# Fitting a minibinder to a zinc-finger protein from Gimesia

This site is built largely of loops and short strands, where aromatic and aliphatic side chains lie among charges and exposed backbone. A binder has to cover the greasy parts without stranding polar groups that would otherwise bond to water. The target is a transcription factor zinc-finger domain-containing protein from Gimesia, possibly just one domain of it, and the binder is a helical minibinder of 66 residues. All structures and effects described here are model predictions, untested by experiment.

Target sequence: MWFDTDTLFYGQDGPDYDLVCPSCGGRCVGKTYARGVHGTYRNPYIGFCVKRILCSQCGIVDELKSGASLEHRFWYRICIGDNVLWAENENRLRQIRDVLRGNEDRNQAALYALPQWLIKGSNRSKAIVKIEQMLADRSLRGTANG

Starting binder: PTLMDYMDQAYPRAGSNREFEDGLRAIYANPAVRASISEDERMQLIAAILLAREAVKDPSIDVDAN

Structure prediction before any mutation:
């Protein structure tokens, strides 16, 4: 499908986020929209904001009334030692895993905005294991103790 | 040639943010480019076009600054 660049992209539905429910603390869904674009022409990125939080565990629905975004915390994280990388959803986890499984092409890491601590040494295989555990059991958050 | 090669050629040729946006849109419309770039690169190009459009609206945006 070829994207229509003549249509304003802002306000369009973005990817779903996996969030910590503000009411019950479980995993819930954040619905997002495209709010802005940032970076340089060499490394551009679309900024997304949360407009709605839906929790299937406790049943709350929280919707944006005013402002740019609902306050939120991401559910998933990759923790190795004191280093933490939050991941906005399950698809981002898969993307990170796929980059880490690939060859030693540092250009791929920069393209996907991965921090240097994640791609160095034994941290790659540690991170892949942690990601696969979270993908197998969506109740896990990837804590340093988890 | 890579997507970055096309964009790096378009940037110095542009005398304005409008001309840059137009150049990026021409890259996007080019069938040879479409055939040679990945889905991720295509999304990167779309984001770059949107950034140029914002810079047309807001002169404080520098699409090359990092």
């Amino acid at each position: 499908m070829w994207f229509d660049t003549d249509t304003l992209f802002y306000g369009q539905d973005g990817p779903d986020y996996d969030l910590v429910c503000p009411s019950c603390g479980g995993r819930c869904v954040g619905k997002t929209y495209a709010r802005g674009v940032h970076g340089t022409y060499r490394n551009p990125y679309i900024g997304f904001c949360v407009k709605r939080i839906l929790c299937s565990q406790c049943g709350i629905v929280d919707e944006l009334k005013s402002g740019a975004s609902l306050e939120h915390r991401f559910w998933y994280r990759i923790c190795i030692g004191d280093n933490v990388l939050w991941a906005e959803n399950e698809n981002r986890l898969r993307q990170i895993r796929d980059v880490l499984r690939g060859n030693e092409d540092r250009n791929q890491a920069a393209l996907y905005a991965l921090p240097q601590w994640l791609i160095k040494g034994s941290n790659r295989s540690k991170a892949i294991v942690k990601i696969e555990q979270m993908l197998a059991d969506r109740s896990l958050r990837g804590t340093a103790n988890g | 040639p890579t997507l970055m090669d096309y964009m790096d050629q378009a940037y110095p040729r542009a005398g304005s943010n409008r001309e840059f946006e137009d150049g990026l849109r021409a890259i996007y419309a080019n069938p040879a480019v479409r055939a040679s770039i990945s889905e991720d690169e295509r999304m990167q190009l779309i984001a770059a076009i949107l950034l140029a459009r914002e810079a047309v609206k807001d002169p404080s945006i520098d699409v090359d600054a990092n």

At the start, binder helix 4 runs across target T5, F9, V37 and P44, while helices 1 and 2 and the C-terminal tail gather around target Y41 and R42. Every edit is in the binder, and each variant is compared with the parent, the best design so far.

## 1. A48L

Binder A48, in helix 4, only grazes target Y41 and P44. With leucine there, predicted binding is about the same, and the parent stays. L48 rests against both rings, but binder D8 and Q44 lose hydrogen bonds to the target, so gains and losses may cancel.

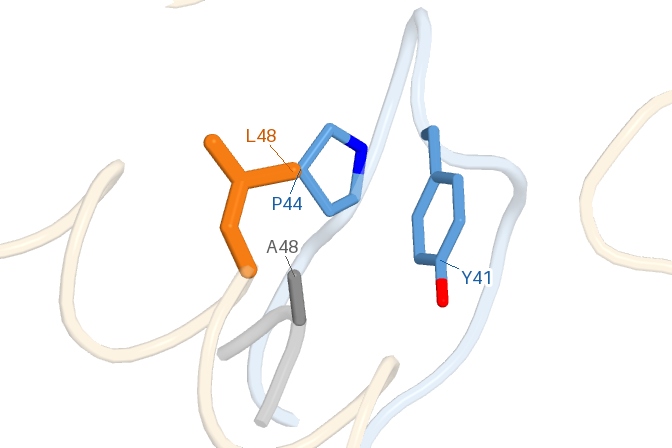
A48L beside target Y41 and P44, with the old side chain gray, the new one orange and target residues blue, as in all close-ups. These views use one predicted model apiece and draw its polar contacts as dashes; the description keeps to bonds found in a majority of the models.

## 2. A47I

Binder A47, also in helix 4, touches target P44. The isoleucine variant is a far better predicted binder and becomes the parent. I47 extends along target P44, Y45 and I46, and the pose shifts, bringing binder E41 and Q44 against target L111. A branched hydrocarbon probably fills this nonpolar stretch of strand as a methyl group cannot.

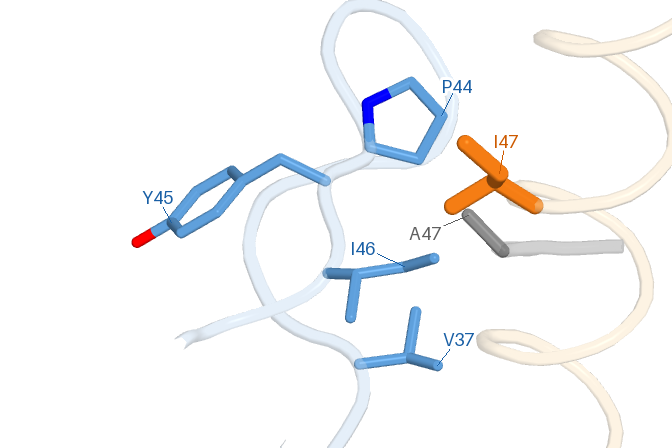
A47I with target V37, P44, Y45 and I46.

## 3. I46M and R53E

In helix 4, binder I46 contacts target F3, and R53 hydrogen-bonds to target T5. The calculation is indifferent to the pair, which is not kept. M46 moves to target W2, and E53 finds no lasting partner. Unless the edits offset each other, the arginine's hydrogen bond seems to count for little.

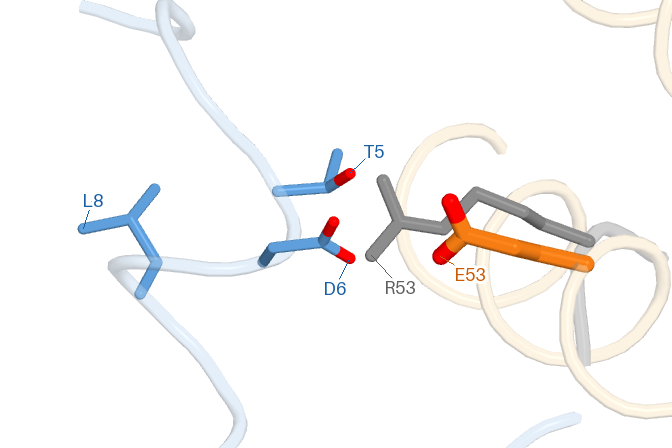
R53E with target T5, D6 and L8.

## 4. M7I and I47A

Binder M7, in helix 1, lies against target Y41, and I47 covers target P44, Y45 and I46. This variant is strongly disfavored by the calculation. Both replacements keep the same neighbors, though binder D64 loses its salt bridge to target R42. Alanine presumably fills less space, undoing the gain of variant 2, but I7 may share the cost.

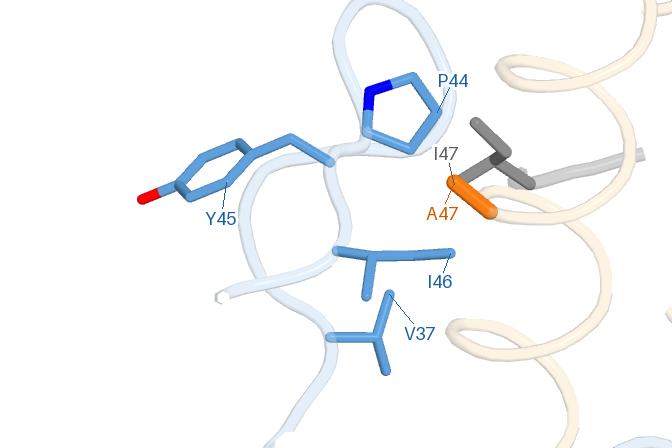
I47A with target V37, P44, Y45 and I46.

## 5. M4A and I47Y

Binder M4, in helix 1, leans on target R42, while I47 sits on the strand from target P44 to I46. Together the edits are expected to reduce affinity sharply. A4 loses touch with the target, Y47 trades target Y45 for F9, and helix 4 loses contacts with target L111 and Y112. The ring may be too bulky, although shortening residue 4 could also be responsible.

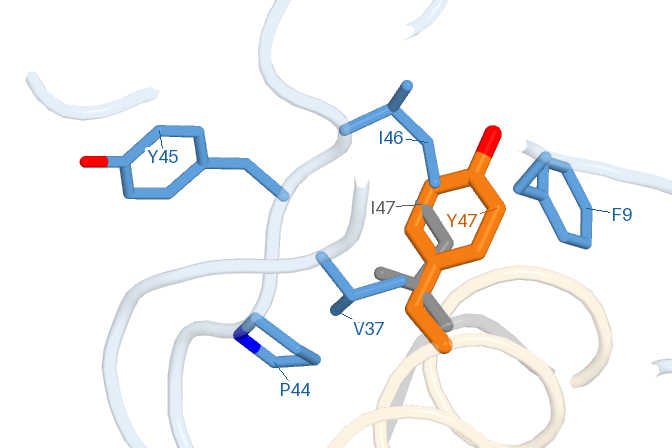
I47Y with target F9, V37, P44, Y45 and I46.

## 6. D8Y and L50E

Binder D8, in helix 1, hydrogen-bonds to target Y41 and forms a salt bridge with target R42. L50, in helix 4, contacts target F9 and V37. By the model, the variant is much less likely to bind. Y8 hydrogen-bonds to target R42 but offers no countercharge, and E50 bonds to target T5 and Y10 while placing a carboxylate beside nonpolar groups. Either change could outweigh the new bonds.

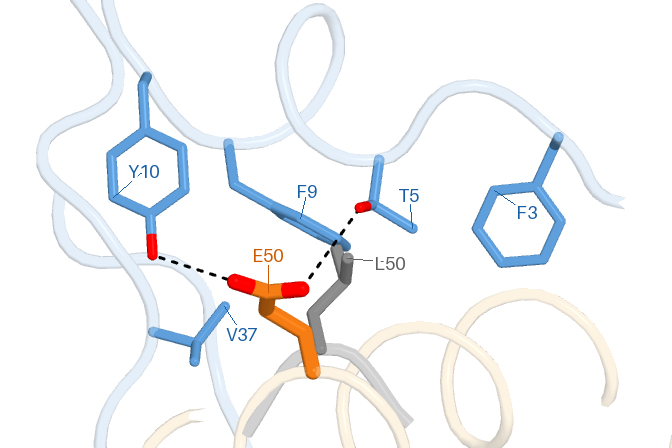
L50E with target F3, T5, F9, Y10 and V37.

## 7. D40L and D64W

Binder D40, in helix 4, hydrogen-bonds to target Y112. D64, in the tail, touches target Y41 and pairs with the charge of target R42. The result is a much poorer predicted binder. L40 meets target L111 and Y112 without the hydrogen bond, and W64 has no stable contact. Each edit gives up a polar interaction, and their costs cannot be separated.

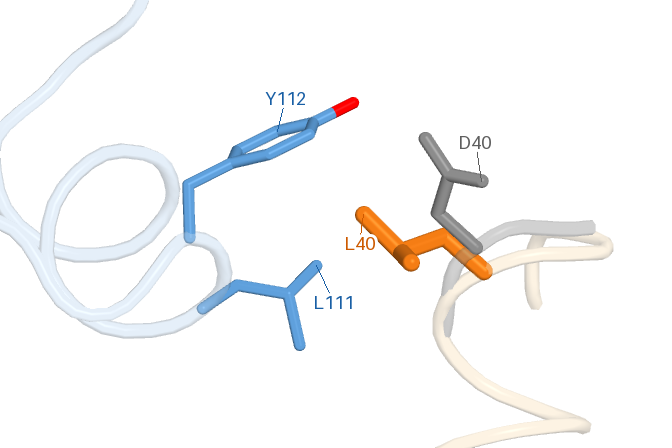
D40L with target L111 and Y112.

## 8. D8Y

Here the tyrosine comes alone, replacing the binder aspartate that engages target Y41 and R42. The calculation strongly disfavors it. The model cannot place the binder reliably, so there are no new contacts to read. Lost charge or added bulk may be the cause, and this edit could by itself account for variant 6.

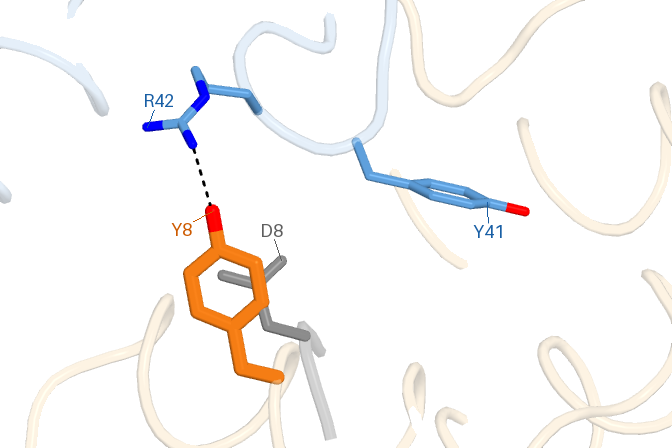
D8Y with target Y41 and R42.

## 9. E41M and R53Q

Binder E41, in helix 4, rests on target L111, and R53 bonds to target T5. Predicted binding falls steeply, and the binder's position becomes too uncertain for contacts to explain why. Since variant 3 tolerates losing R53, suspicion leans toward E41M, though it is not tested alone.

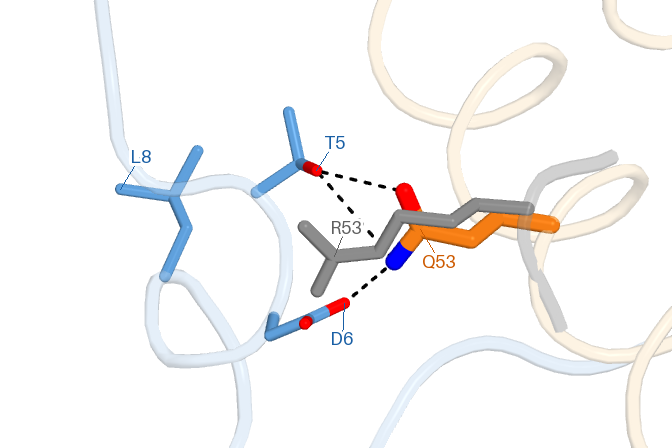
R53Q with target T5, D6 and L8.

## 10. M4W and A65Y

Binder M4 contacts target R42, while A65, in the tail, just brushes target G39 and T40. The pair is expected to enhance affinity, and this variant becomes the parent. In a shifted pose, W4 lies against target R42 and A110 and hydrogen-bonds to the arginine's backbone. Y65 covers target Y41 and R42 and makes main-chain hydrogen bonds with them. Aromatic faces suit both tyrosine and arginine, so either ring, or both, may supply the gain.

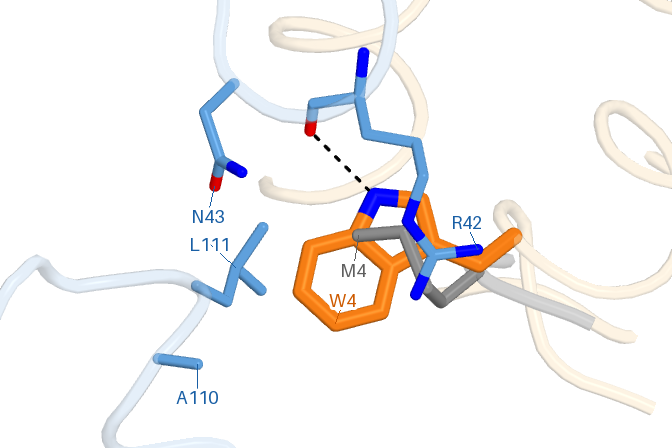
M4W with target R42, N43, A110 and L111.

## 11. E41I and V63F

Binder E41 now only skims target L111, and V63, in the tail, contacts target T40 and Y41. The model makes this variant far less likely to bind. I41 reaches target L111, but F63 keeps only target Y41, and binder W4 loses its backbone bond to target R42. The larger ring may unsettle that loop, though this is also the second poor prediction involving a nonpolar residue at binder position 41.

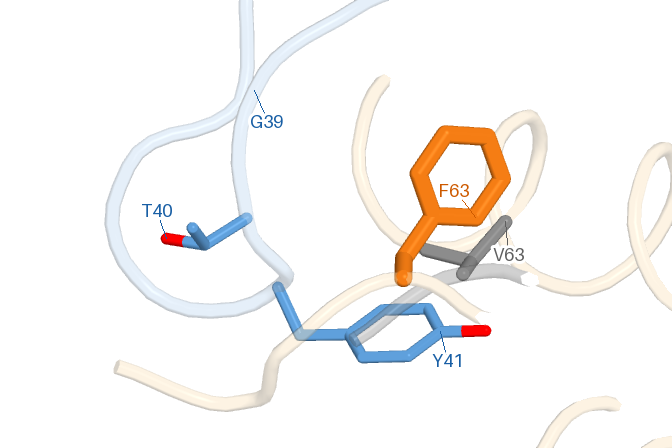
V63F with target G39, T40 and Y41.

## 12. D8E

Binder D8 holds its salt bridge to target R42. Lengthening it to glutamate leaves predicted affinity essentially unchanged, and the aspartate stays. E8 makes the same bridge, although the tail loses some contact with that arginine. Set beside D8Y, this suggests that the negative charge matters more than its exact reach.

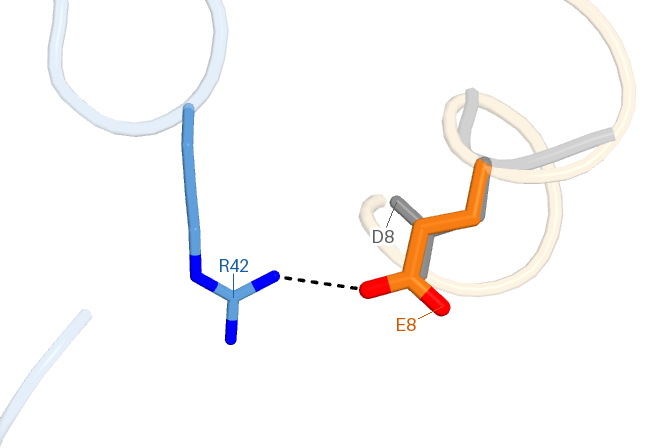
D8E with target R42.

## 13. I47A and Y65A

Binder I47 contacts target F3, P44, Y45 and I46, and Y65 lies over target Y41 and R42. Returning both to alanine gives a far poorer predicted binder. A47 retains only target P44, and A65 scarcely reaches target T40. The tail's backbone bonds at position 65 go too, hinting that the ring holds the main chain in place. Variant 2 supports a cost at position 47, but the share of Y65A is unknown.

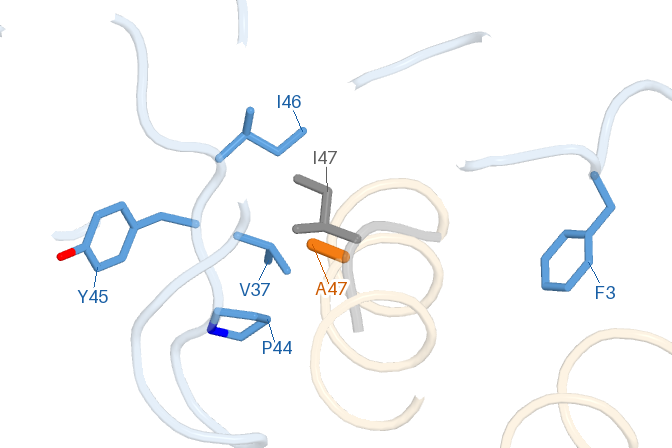
I47A with target F3, V37, P44, Y45 and I46.

## 14. D64F

In this parent, binder D64 makes a backbone-to-backbone hydrogen bond with target Y41. Phenylalanine is disfavored by the calculation. F64 touches that tyrosine, but the bond disappears, and binder L51 and A52 lose contact with it. A side chain can alter where its backbone lies, and the ring probably moves the tail out of register.

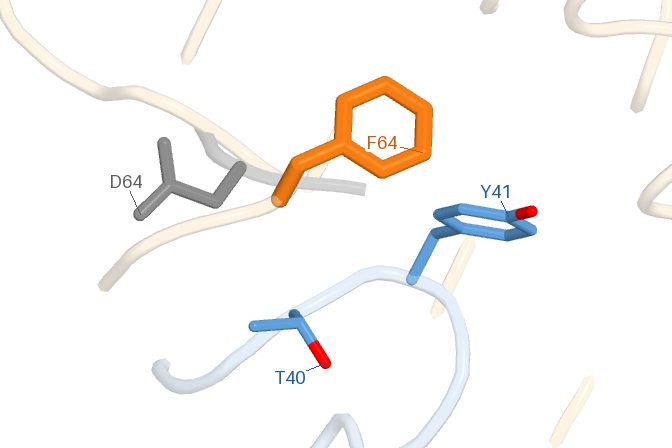
D64F with target T40 and Y41.

## 15. M7A

Binder M7 is one of the side chains surrounding target Y41. Trimming it to alanine is expected to reduce affinity greatly. A7 no longer reaches the target, and binder W4 picks up target Y41 while losing target A110 and its backbone bond to target R42. Methionine's long, flexible chain seems to fill the space beside the tyrosine, which would also fit the result with the shorter isoleucine in variant 4.

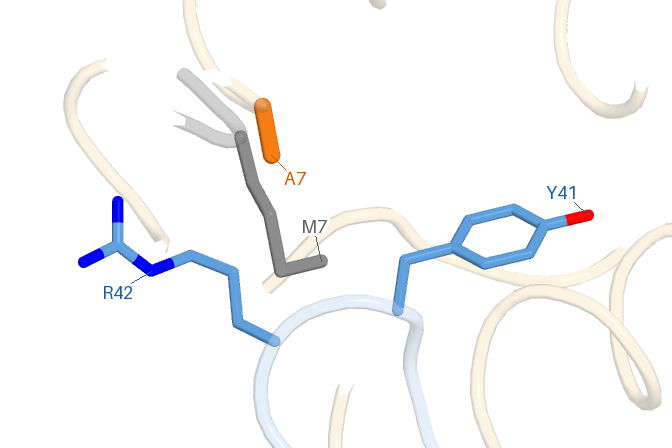
M7A with target Y41 and R42.

## 16. A52V and R53K

Binder A52, in helix 4, touches target Y41, while R53 lies along target D6 and bonds to the backbone of target T7. The variant is neither a better nor a poorer predicted binder, and the parent stands. V52 has no persistent contact and K53 only grazes the target, while binder D8 and A48 pick up target Y41. As in variant 3, the arginine looks replaceable.

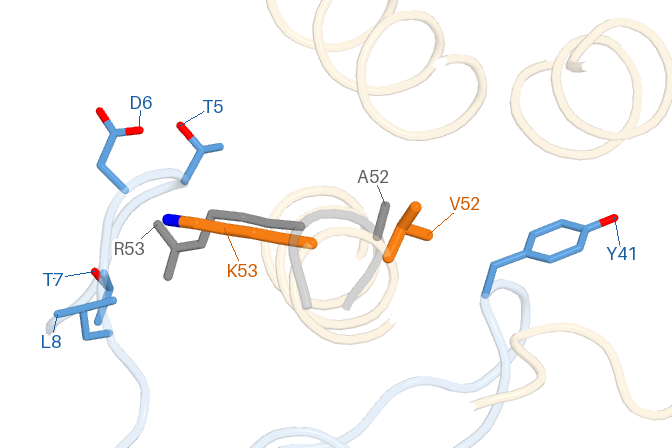
R53K and A52V with target T5, D6, T7, L8 and Y41.

## 17. L51F and D64Y

Binder L51, in helix 4, nestles against target V37, H38, T40 and Y41, and D64 bonds to the backbone of target Y41. The calculation weighs heavily against this pair. F51 spreads onto target G39 and P44, but Y64 is left at the fringe, and both it and binder Y65 lose their backbone bonds to target Y41. This echoes the other aromatics at position 64, though crowding by F51 may contribute.

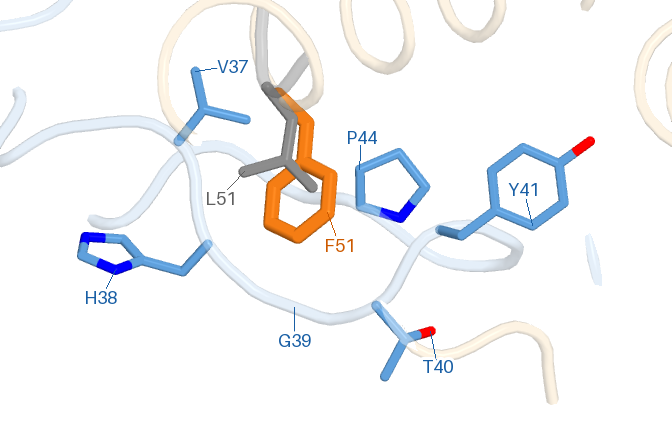
L51F with target V37, H38, G39, T40, Y41 and P44.

## 18. Q44N and I46P

Binder Q44 bonds to the backbone of target R42 and contacts target P44 and L111. Binder I46 lies against target M1, F3, D4 and T5. By the model, the variant is less likely to bind. The shorter N44 hardly reaches target P44, and P46 touches only target W2. Proline also lacks the amide hydrogen that a helix relies on, so lost reach and helix strain are both plausible causes.

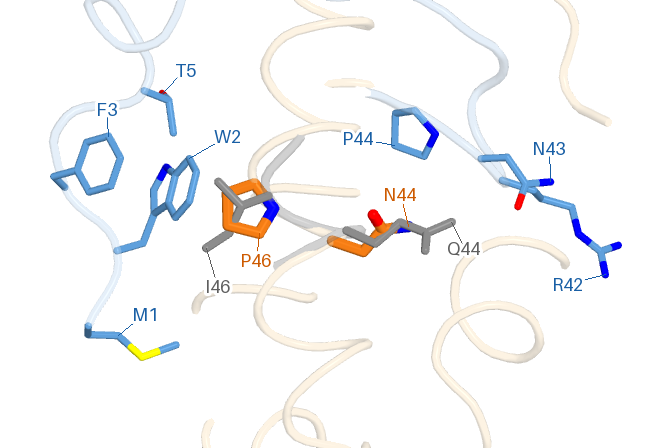
I46P and Q44N with target M1, W2, F3, T5, R42, N43 and P44.

## 19. Q44F and L50R

Binder Q44 again starts against target R42, P44 and L111, and L50 contacts target T5, F9 and V37. This variant is favored by the calculation and replaces the parent. F44 gives up the hydrogen bond but lays its ring against the same residues. R50 keeps target F9 and V37, adds target L8, and bonds to the backbone of target T7. Arginine's long stem can probably stand in for leucine while its tip reaches a carbonyl, but neither edit is tested alone.

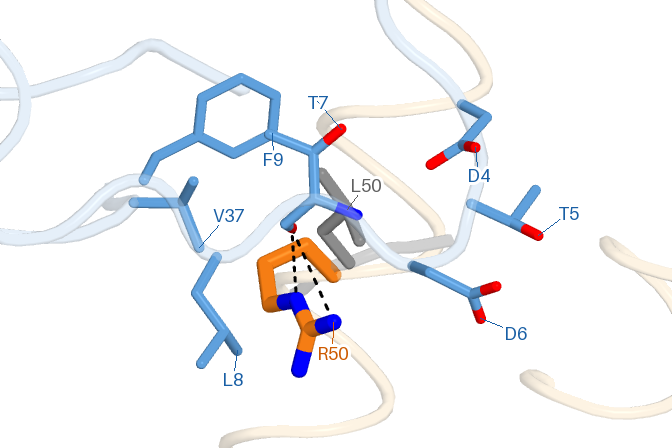
L50R with target D4, T5, D6, T7, L8, F9 and V37.

## What the target wants from a binder

Variant 19 is the best design of the run, carrying M4W, Q44F, A47I, L50R and A65Y. It is a far better predicted binder than the starting design, and its interface is modelled with confidence.

Final binder: PTLWDYMDQAYPRAGSNREFEDGLRAIYANPAVRASISEDERMFLIIAIRLAREAVKDPSIDVDYN

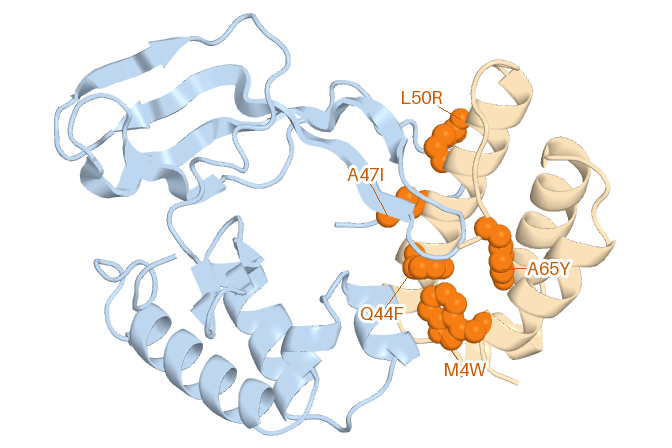
The final complex, with the target pale blue, the binder pale orange and side chains that differ from the start as orange spheres.

The predictions favor a binder that fills the nonpolar strand around target P44 and encloses target Y41 and R42. Single edits give the firmest evidence: binder position 47 does best with a branched aliphatic side chain, position 7 with methionine's reach to target Y41, and position 8 with an acid facing target R42. Position 64 does best with its aspartate, in a tail that pairs with the target backbone.

The calculation also favors aromatics at binder positions 4 and 65, beside target R42, and phenylalanine at 44 together with arginine at 50, though each is supported only as part of a pair. Binder position 53 appears tolerant.

The predictions argue against shrinking binder residues 7 or 47 and against rings at 8 or 64. Less certainly, they discourage nonpolar replacements for binder D40 and E41, proline within helix 4, and extra bulk at 51 or 63. Added contact alone is a poor guide here, since several variants gain it while losing the polar bonds that seem to position the binder.